# Shaping a nanobody against a RidA family protein

A phenylalanine on a loop is the most distinctive residue of this site on a RidA family protein from Burkholderiales. Beside it lie a helix bearing hydrophobic and basic side chains, and a short stretch of strand. All structures and binding outcomes described here are computer predictions, not measurements.

Target sequence: MPEFLNPPALGPSFSPYSHIARTGRGELLFIAGQVATDDQGECVGADDFDAQCHQVFANIHTALQAAGAHWRHVAQFTSYLVDREDIARFHAWRVREFPRLFPDGAYPTNTLLIIGGLVRPQFRLEVQANAVI

Starting nanobody: EVQLVESGGGLVQPGGSLRLSCAASGRTFSIALYGWFRQAPGQEREFVALIIVSDDKTDYSDSAKGRFTISRDNAKNTVYLQMNSLKPEDTGVYFCAALDRGSYGSAYWGQGTQVTVSS

A model of the two together, with the target as the first chain:
């Protein structure tokens, strides 16, 4: 499982993420970016950013379980948004929900980008995860 | 640059109430979120409440929900935390935080105000 390090020189964070993930030997899992699709491929929450967040992370959880992994194995998230107004919503969603996913406060690293678009115009975020078993 | 100054902390008995204030100054027009966090001795800083500036949507930790209310007065650039039904486990230093619209997740922080709940 990853060990997370937060040097004081980088300051405290509002959002739940760590600056460094350190791992020993283990099997690497590369989870493809997840968007807010249900098991039929239909967009969930086309007009509801929070609903899309829930579905994206539910899809990541499904991928983790299929690989015999858990949230605690995740070392890194890369998060792609399309609307700068959703930055605040994504910070708020993670501040509320990540303690449930990571109850020991050991939050994965994260990269947050604003991009020109996702594969369908209804998608407002995509999240890629890397884990170590 | 944004500066945050908390006030309103103090000593209170269990079941009591306090109202914390956070006065923001400087370049506040770019702030997208305000939040309250707290830190008990020997523990990490934990989320309490937040408010999104654009629509005043609020969120709370499980421990704060139903007892605490975050609000703001835009004319005064001030954020409040009304704390009711206080318990000894609410004891700690309460920090105001402000998140810039373009932030990855680092924030401006105040210096904190002490809240002590004891009989």
């Amino acid at each position: 499982m990853p060990e997370f390090l937060n040097p004081p020189a980088l300051g405290p964070s509002f959002s739940p993420y760590s600056h460094i993930a350190r791992t020993g030997r283990g099997e690497l899992l590369f989870i493809a970016g997840q968007v807010a699709t249900d098991d039929q491929g239909e967009c969930v929450g086309a007009d509801d950013f929070d609903a899309q967040c829930h579905q994206v992370f539910a899809n990541i959880h499904t991928a983790l379980q299929a690989a015999g992994a858990h949230w605690r194995h995740v070392a890194q998230f890369t998060s792609y948004l399309v609307d700068r107004e959703d930055i605040a919503r994504f910070h708020a969603w993670r501040v509320r929900e990540f303690p449930r996913l990571f109850p020991d406060g050991a939050y994965p690293t994260n990269t947050l980008l604003i991009i020109g678009g996702l594969v369908r115009p209804q998608f407002r975020l995509e999240v890629q995860a890397n884990a170590v078993i | 640059e944004v500066q945050l100054v908390e006030s309103g902390g103090g000593l209170v008995q269990p079941g009591g109430s306090l109202r914390l204030s956070c006065a923001a100054s400087g370049r506040t027009f770019s702030i997208a979120l305000y939040g309250w966090f707290r830190q008990a001795p020997g523990q990490e800083r934990e989320f309490v409440a937040l408010i999104i500036v654009s629509d005043d949507k609020t969120d709370y930790s499980d421990s704060a929900k139903g007892r605490f209310t975050i609000s703001r007065d835009n004319a005064k650039n001030t954020v409040y935390l009304q704390m009711n039904s206080l318990k000894p486990e609410d004891t700690g230093v309460y920090f105001c935080a402000a998140l810039d619209r373009g932030s990855y997740g680092s924030a401006y922080w105040g210096q904190g105000t002490q809240v002590t709940v004891s009989s």

Numbering is sequential along each chain, rather than by an antibody scheme. The starting nanobody surrounded that phenylalanine, target Phe14, with Leu33, Phe37, Ala97, Leu99, Ala107 and Trp109. Each variant was built on the reference, the best design up to that point, and compared with it. All mutations were in the binder.

## L33I, D59W and S103T

This variant was predicted to bind more weakly than the starting design. Ile33 kept leucine's packing on target Phe14 and Ala88. Trp59 lay against target Ala92 and Arg96 but could not replace the aspartate's salt bridge to that arginine. Thr103 lost the backbone hydrogen bond to target His91, and binder Gly105 lost its bond to target Ser15. These polar losses may have outweighed the added packing.

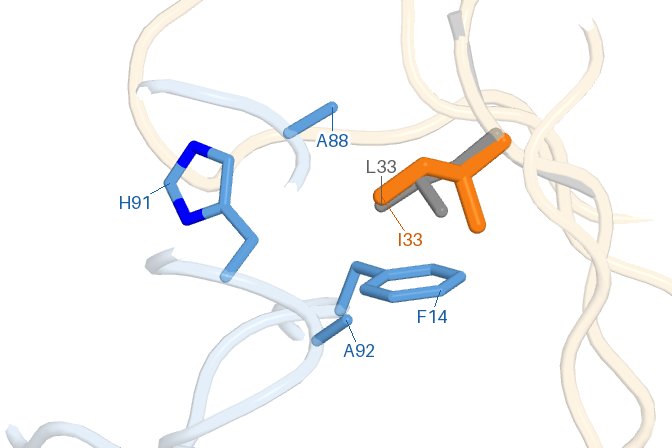
L33I near target Phe14 and Ala88, with the old side chain gray, the new one orange and target residues blue. Dashes in these pictures mark polar contacts in a single prediction; some don't hold up in repeat predictions, and the text doesn't count them.

## K57Y, Y104F and A107I

Together these ranked far lower, and the model could not place the binder reliably. Lys57 had formed a salt bridge with target Asp50, Tyr104 had rested on target Leu112, and Ala107 on target Phe14. Losing a charge, removing a hydroxyl or crowding the phenylalanine could each have contributed.

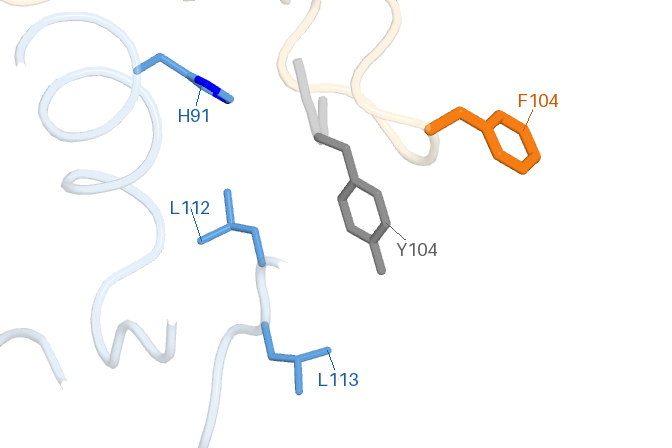
Y104F near target His91 and Leu112, overlaid on the earlier pose.

## L33I, S106Q and A107G

Predicted binding strengthened, and this variant became the reference. Ser106 had only grazed target Ser13 and Tyr17, whereas Gln106 hydrogen-bonded to the backbone of target Leu10 and paired its own backbone with that of target Phe14. Gly107 gave up most of alanine's contact with Phe14, while Ile33 packed as leucine had.

Glutamine's longer reach, perhaps helped by a flexible neighboring glycine, plausibly suited the target loop. L33I had now appeared in both a weaker and a stronger variant, so its own effect was unclear.

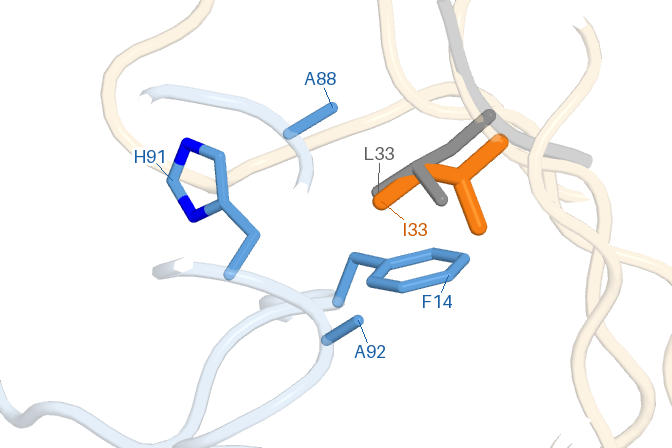
L33I beside target Phe14, Ala88, His91 and Ala92.

## F29S, V53T and D100E

This combination ranked higher and was carried forward as the new reference. None of these positions touched the target consistently, before or after. The one new encounter brought binder Lys65 near target Arg100, a like-charge pairing that would ordinarily be unfavorable. The contacts therefore did not explain the gain.

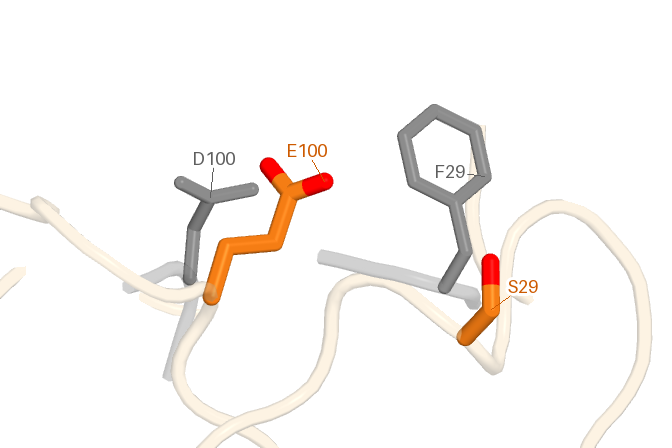
F29S and D100E, with no target residue near enough to draw.

## L50F, D59S and G105K

The variant was predicted to bind much more weakly and had no dependable docking position. In the reference, Leu50 packed on target Ala92 and Val95, Asp59 paired with target Arg96, and the Gly105 backbone hydrogen-bonded to target Ser13, Phe14 and Ser15. Serine removed the charge pairing. Glycine allows a close backbone approach, which lysine may have obstructed.

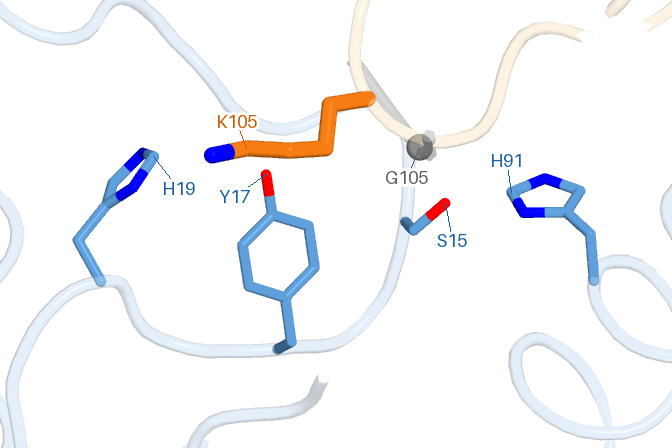
G105K near target Ser15, Tyr17 and His91.

## I52Y, L99M and G102I

These mutations ranked far below the reference, leaving the binding mode uncertain. Ile52 had contacted target Ala92, Leu99 had packed on target Phe14 and His91, and Gly102 had just brushed target Ile87. All three replacements were hydrophobic or aromatic, so altered size and shape seemed a likelier problem than polarity.

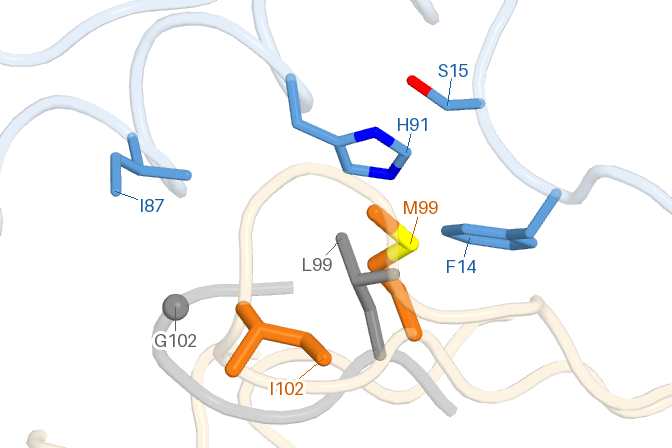
L99M and G102I near target Phe14, Ile87 and His91.

## I33E, D59R and G105R

Predicted binding weakened sharply, and no convincing complex emerged. Glu33 put a charge where isoleucine had packed on target Phe14 and Ala88. Arg59 replaced the acidic partner of target Arg96 with a like charge, and Arg105 added a long side chain where glycine had hugged the target loop. Any of these could have been disruptive.

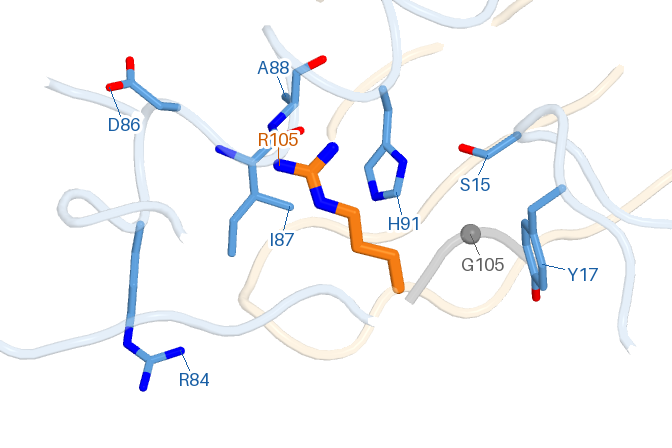
G105R near target Ser15, Tyr17 and His91, superimposed on the earlier pose.

## G35T, A98D and L99Y

This set ranked much lower and could not be docked with confidence. Gly35 and Ala98 had only skimmed target Phe14, while Leu99 pressed against it. Light contact need not mean spare room, and the larger, more polar replacements may have distorted the pocket around the ring.

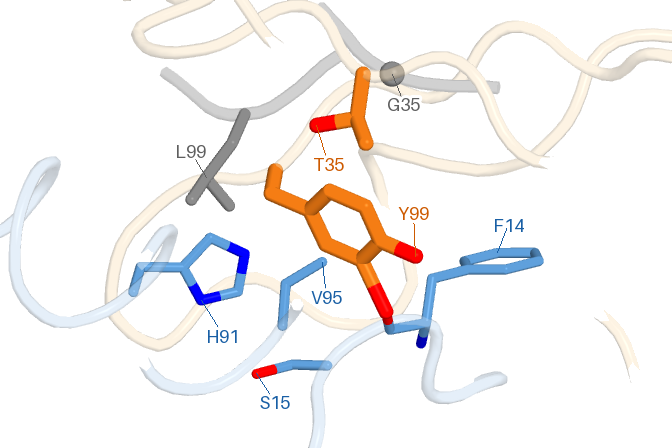
L99Y and G35T near target Phe14, His91 and Val95.

## I33P, L99W and Q106F

Far weaker binding was predicted, with the binder's placement unresolved. Proline and tryptophan replaced two aliphatic side chains that had packed on target Phe14, possibly reshaping its pocket. Phe106 also lacked the amide with which glutamine could hydrogen-bond to the backbone of target Leu10.

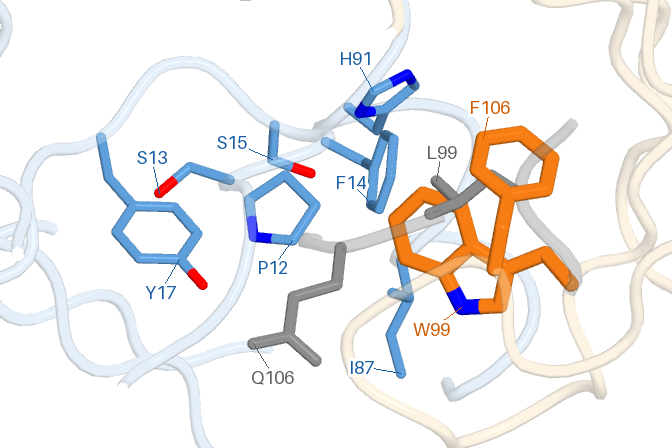
L99W and Q106F near target Pro12, Phe14 and His91.

## I33M, G35N and I52L

The variant ranked far lower, although it still adopted a defined pose. Met33 kept the contacts with target Phe14 and Ala88 and added target His91. Asn35 packed on Phe14, which glycine had scarcely reached, and hydrogen-bonded to His91. Binder Arg45 and Arg101 gained contacts with target Pro12 and Glu85, respectively.

Along the helix, however, Leu52 lost isoleucine's packing on target Ala92 and only grazed Ala88. Binder Phe47 left target Arg96, binder Leu50 left target Val95, and the salt bridge from binder Asp62 to target Arg100 broke. Filling the pocket may have levered the nanobody away from the helix, costing more than the new contacts supplied.

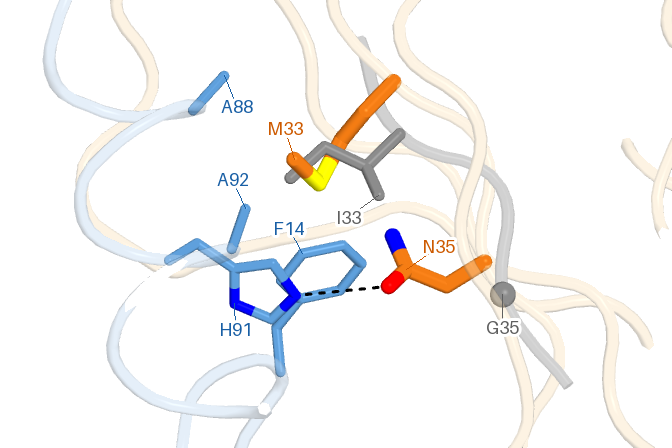
I33M and G35N beside target Phe14, Ala88 and His91.

## A32I, L50W and G105K

These changes were predicted to weaken binding greatly, and no reliable pose was found. Ala32 had lightly touched target Ala88, and Leu50 had fitted against target Ala92 and Val95. Larger side chains there may have crowded the helix, while lysine again replaced the glycine that bonded to the target loop.

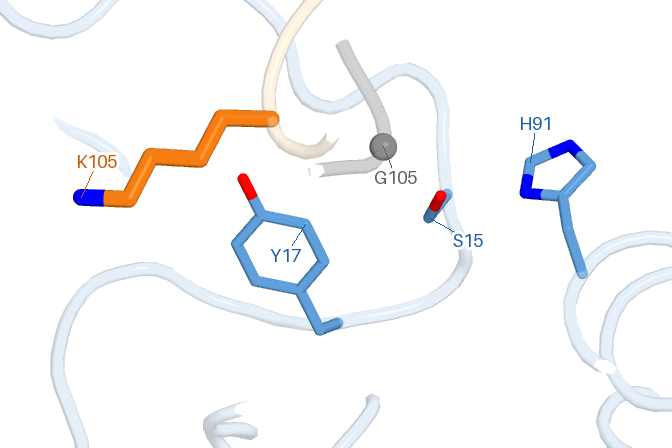
G105K beside target Ser15, Tyr17 and His91.

## S103Y, Y104F and G105Y

This run of aromatic residues ranked far lower, with no trustworthy binding geometry. In the current reference, Tyr104 packed on target Tyr17, Thr111 and Leu112 and hydrogen-bonded to the backbone of target Asn110 and Thr111. Phenylalanine lacked the hydroxyl for such bonds. The flanking tyrosines may also have disturbed the backbone bonds from Ser103 to target His91 and from Gly105 to the target loop.

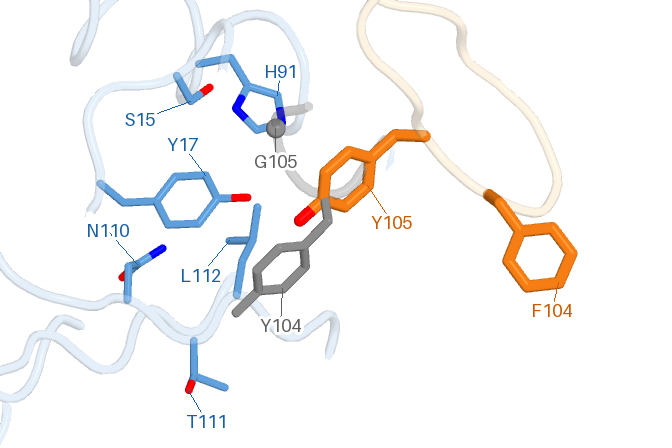
G105Y and Y104F near target Tyr17, Asn110 and Thr111, overlaid on the earlier pose.

## L99F, Y104F and G105Y

Much weaker binding was predicted here too, without a credible pose. Retaining Ser103 was thus not enough when Tyr104 lost its hydroxyl and Gly105 gained a ring. Phe99, replacing the leucine against target Phe14 and His91, was a further possible source of crowding.

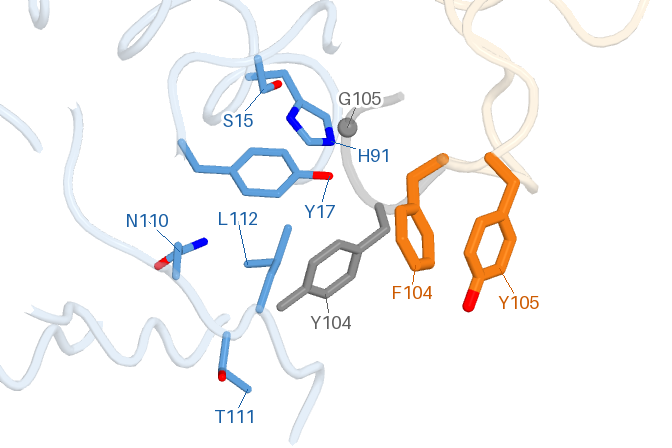
Y104F and G105Y near target Ser15, Tyr17 and Thr111, laid onto the earlier pose.

## A97Y, L99H and G105Q

The combination fell far down the ranking and yielded no well-defined complex. Ala97 and Leu99 had both packed on target Phe14. Tyrosine probably needed more room than alanine's position offered, and histidine made the pocket more polar. Glutamine, like the other replacements for Gly105, may have hindered backbone pairing with the target loop.

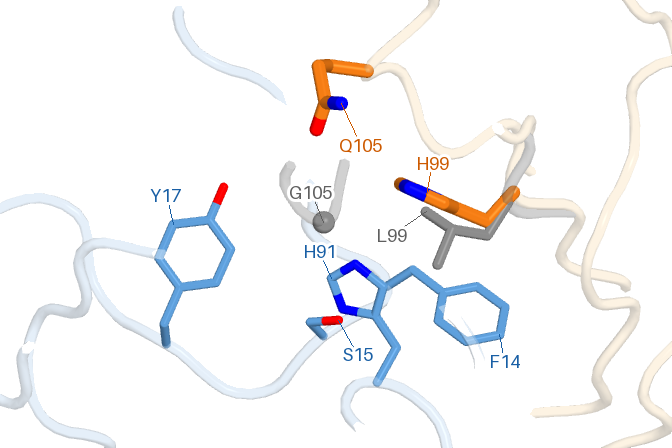
G105Q and L99H near target Phe14, Ser15 and His91, superimposed on the earlier pose.

## L99F, G102S and Y104H

The variant was predicted to bind far more weakly, and its orientation was uncertain. Although histidine can form hydrogen bonds, it is shorter than tyrosine and may not have reached the backbone of target Asn110 and Thr111. The phenylalanine replacing Leu99 beside target Phe14, and the serine replacing Gly102 near target Ile87, prevented a clean attribution.

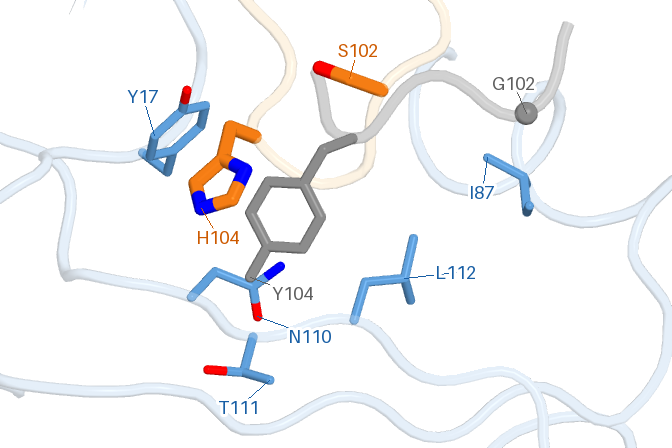
Y104H and G102S near target Ile87, Asn110 and Thr111.

## I33L, E100D and S103L

These mutations ranked much lower, and the model settled on no clear pose. Leu33 and Asp100 restored starting residues that had been compatible with docking, so suspicion fell on S103L, though it was not tested alone. As with threonine earlier, a larger side chain may have displaced the backbone that bonded to target His91.

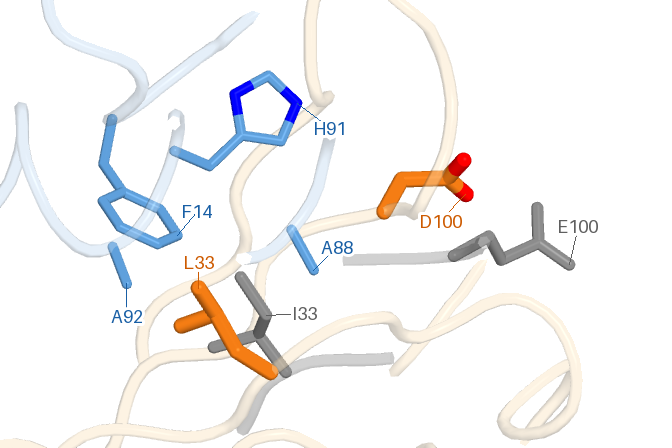
I33L and E100D, shown with target Phe14, Ala88 and His91.

## D59K, A98F and Y104H

Predicted binding dropped steeply, again without a secure placement. Lys59 reversed the charge that had paired with target Arg96, Phe98 added bulk where alanine had skimmed target Phe14, and His104 shortened the residue that had reached the target strand. Their separate costs could not be distinguished.

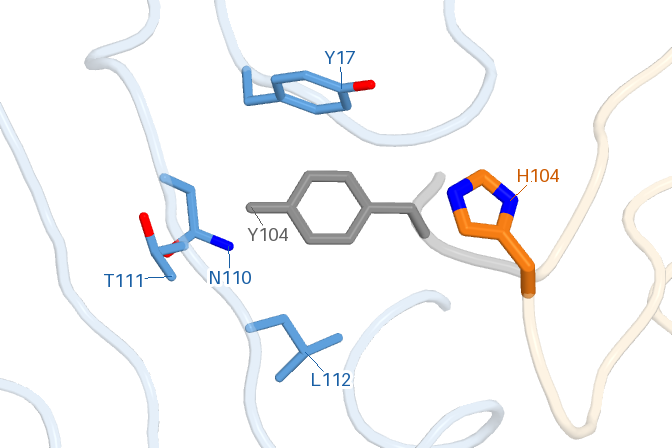
Y104H near target Tyr17, Asn110 and Thr111, overlaid on the earlier pose.

## What the predictions favor at this site

The best design carried L33I, S106Q and A107G together with F29S, V53T and D100E. It ranked far above the start, and its interface was predicted with moderate confidence.

Final nanobody: EVQLVESGGGLVQPGGSLRLSCAASGRTSSIAIYGWFRQAPGQEREFVALIITSDDKTDYSDSAKGRFTISRDNAKNTVYLQMNSLKPEDTGVYFCAALERGSYGQGYWGQGTQVTVSS

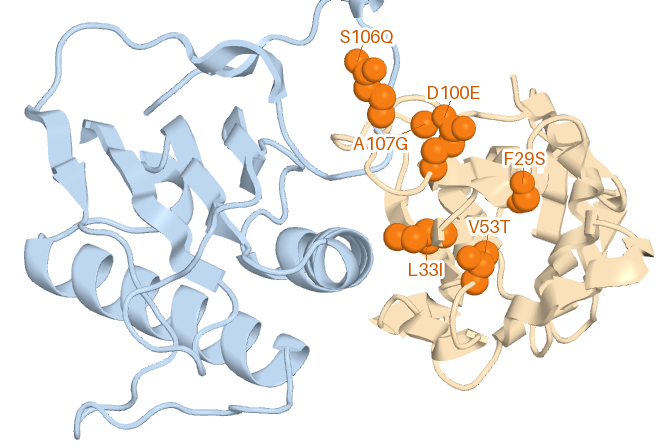
The final complex, with the target pale blue, the binder pale orange and side chains that differ from the start as orange spheres.

Because mutations always came in groups, the preferences at individual positions are inferences.

For target Phe14, the predictions favor a hydrophobic pocket formed by binder Ile33, Phe37, Ala97, Leu99 and Trp109, with small residues at 35, 98 and 107. In CDR3, they favor a small Ser103 beside target His91, the ring and hydroxyl of Tyr104 against the strand, Gly105 for close backbone pairing with the loop, and a long polar Gln106 reaching target Leu10.

Along the target helix, binder Phe47, Leu50 and Ile52 supply hydrophobic packing over Ala92 and Val95, while acidic Asp59 and Asp62 complement target Arg96 and Arg100. The predictions argue against bulk or charge in the Phe14 pocket, a side chain at binder position 105, replacement of Tyr104, and loss of the negative charge at binder position 59.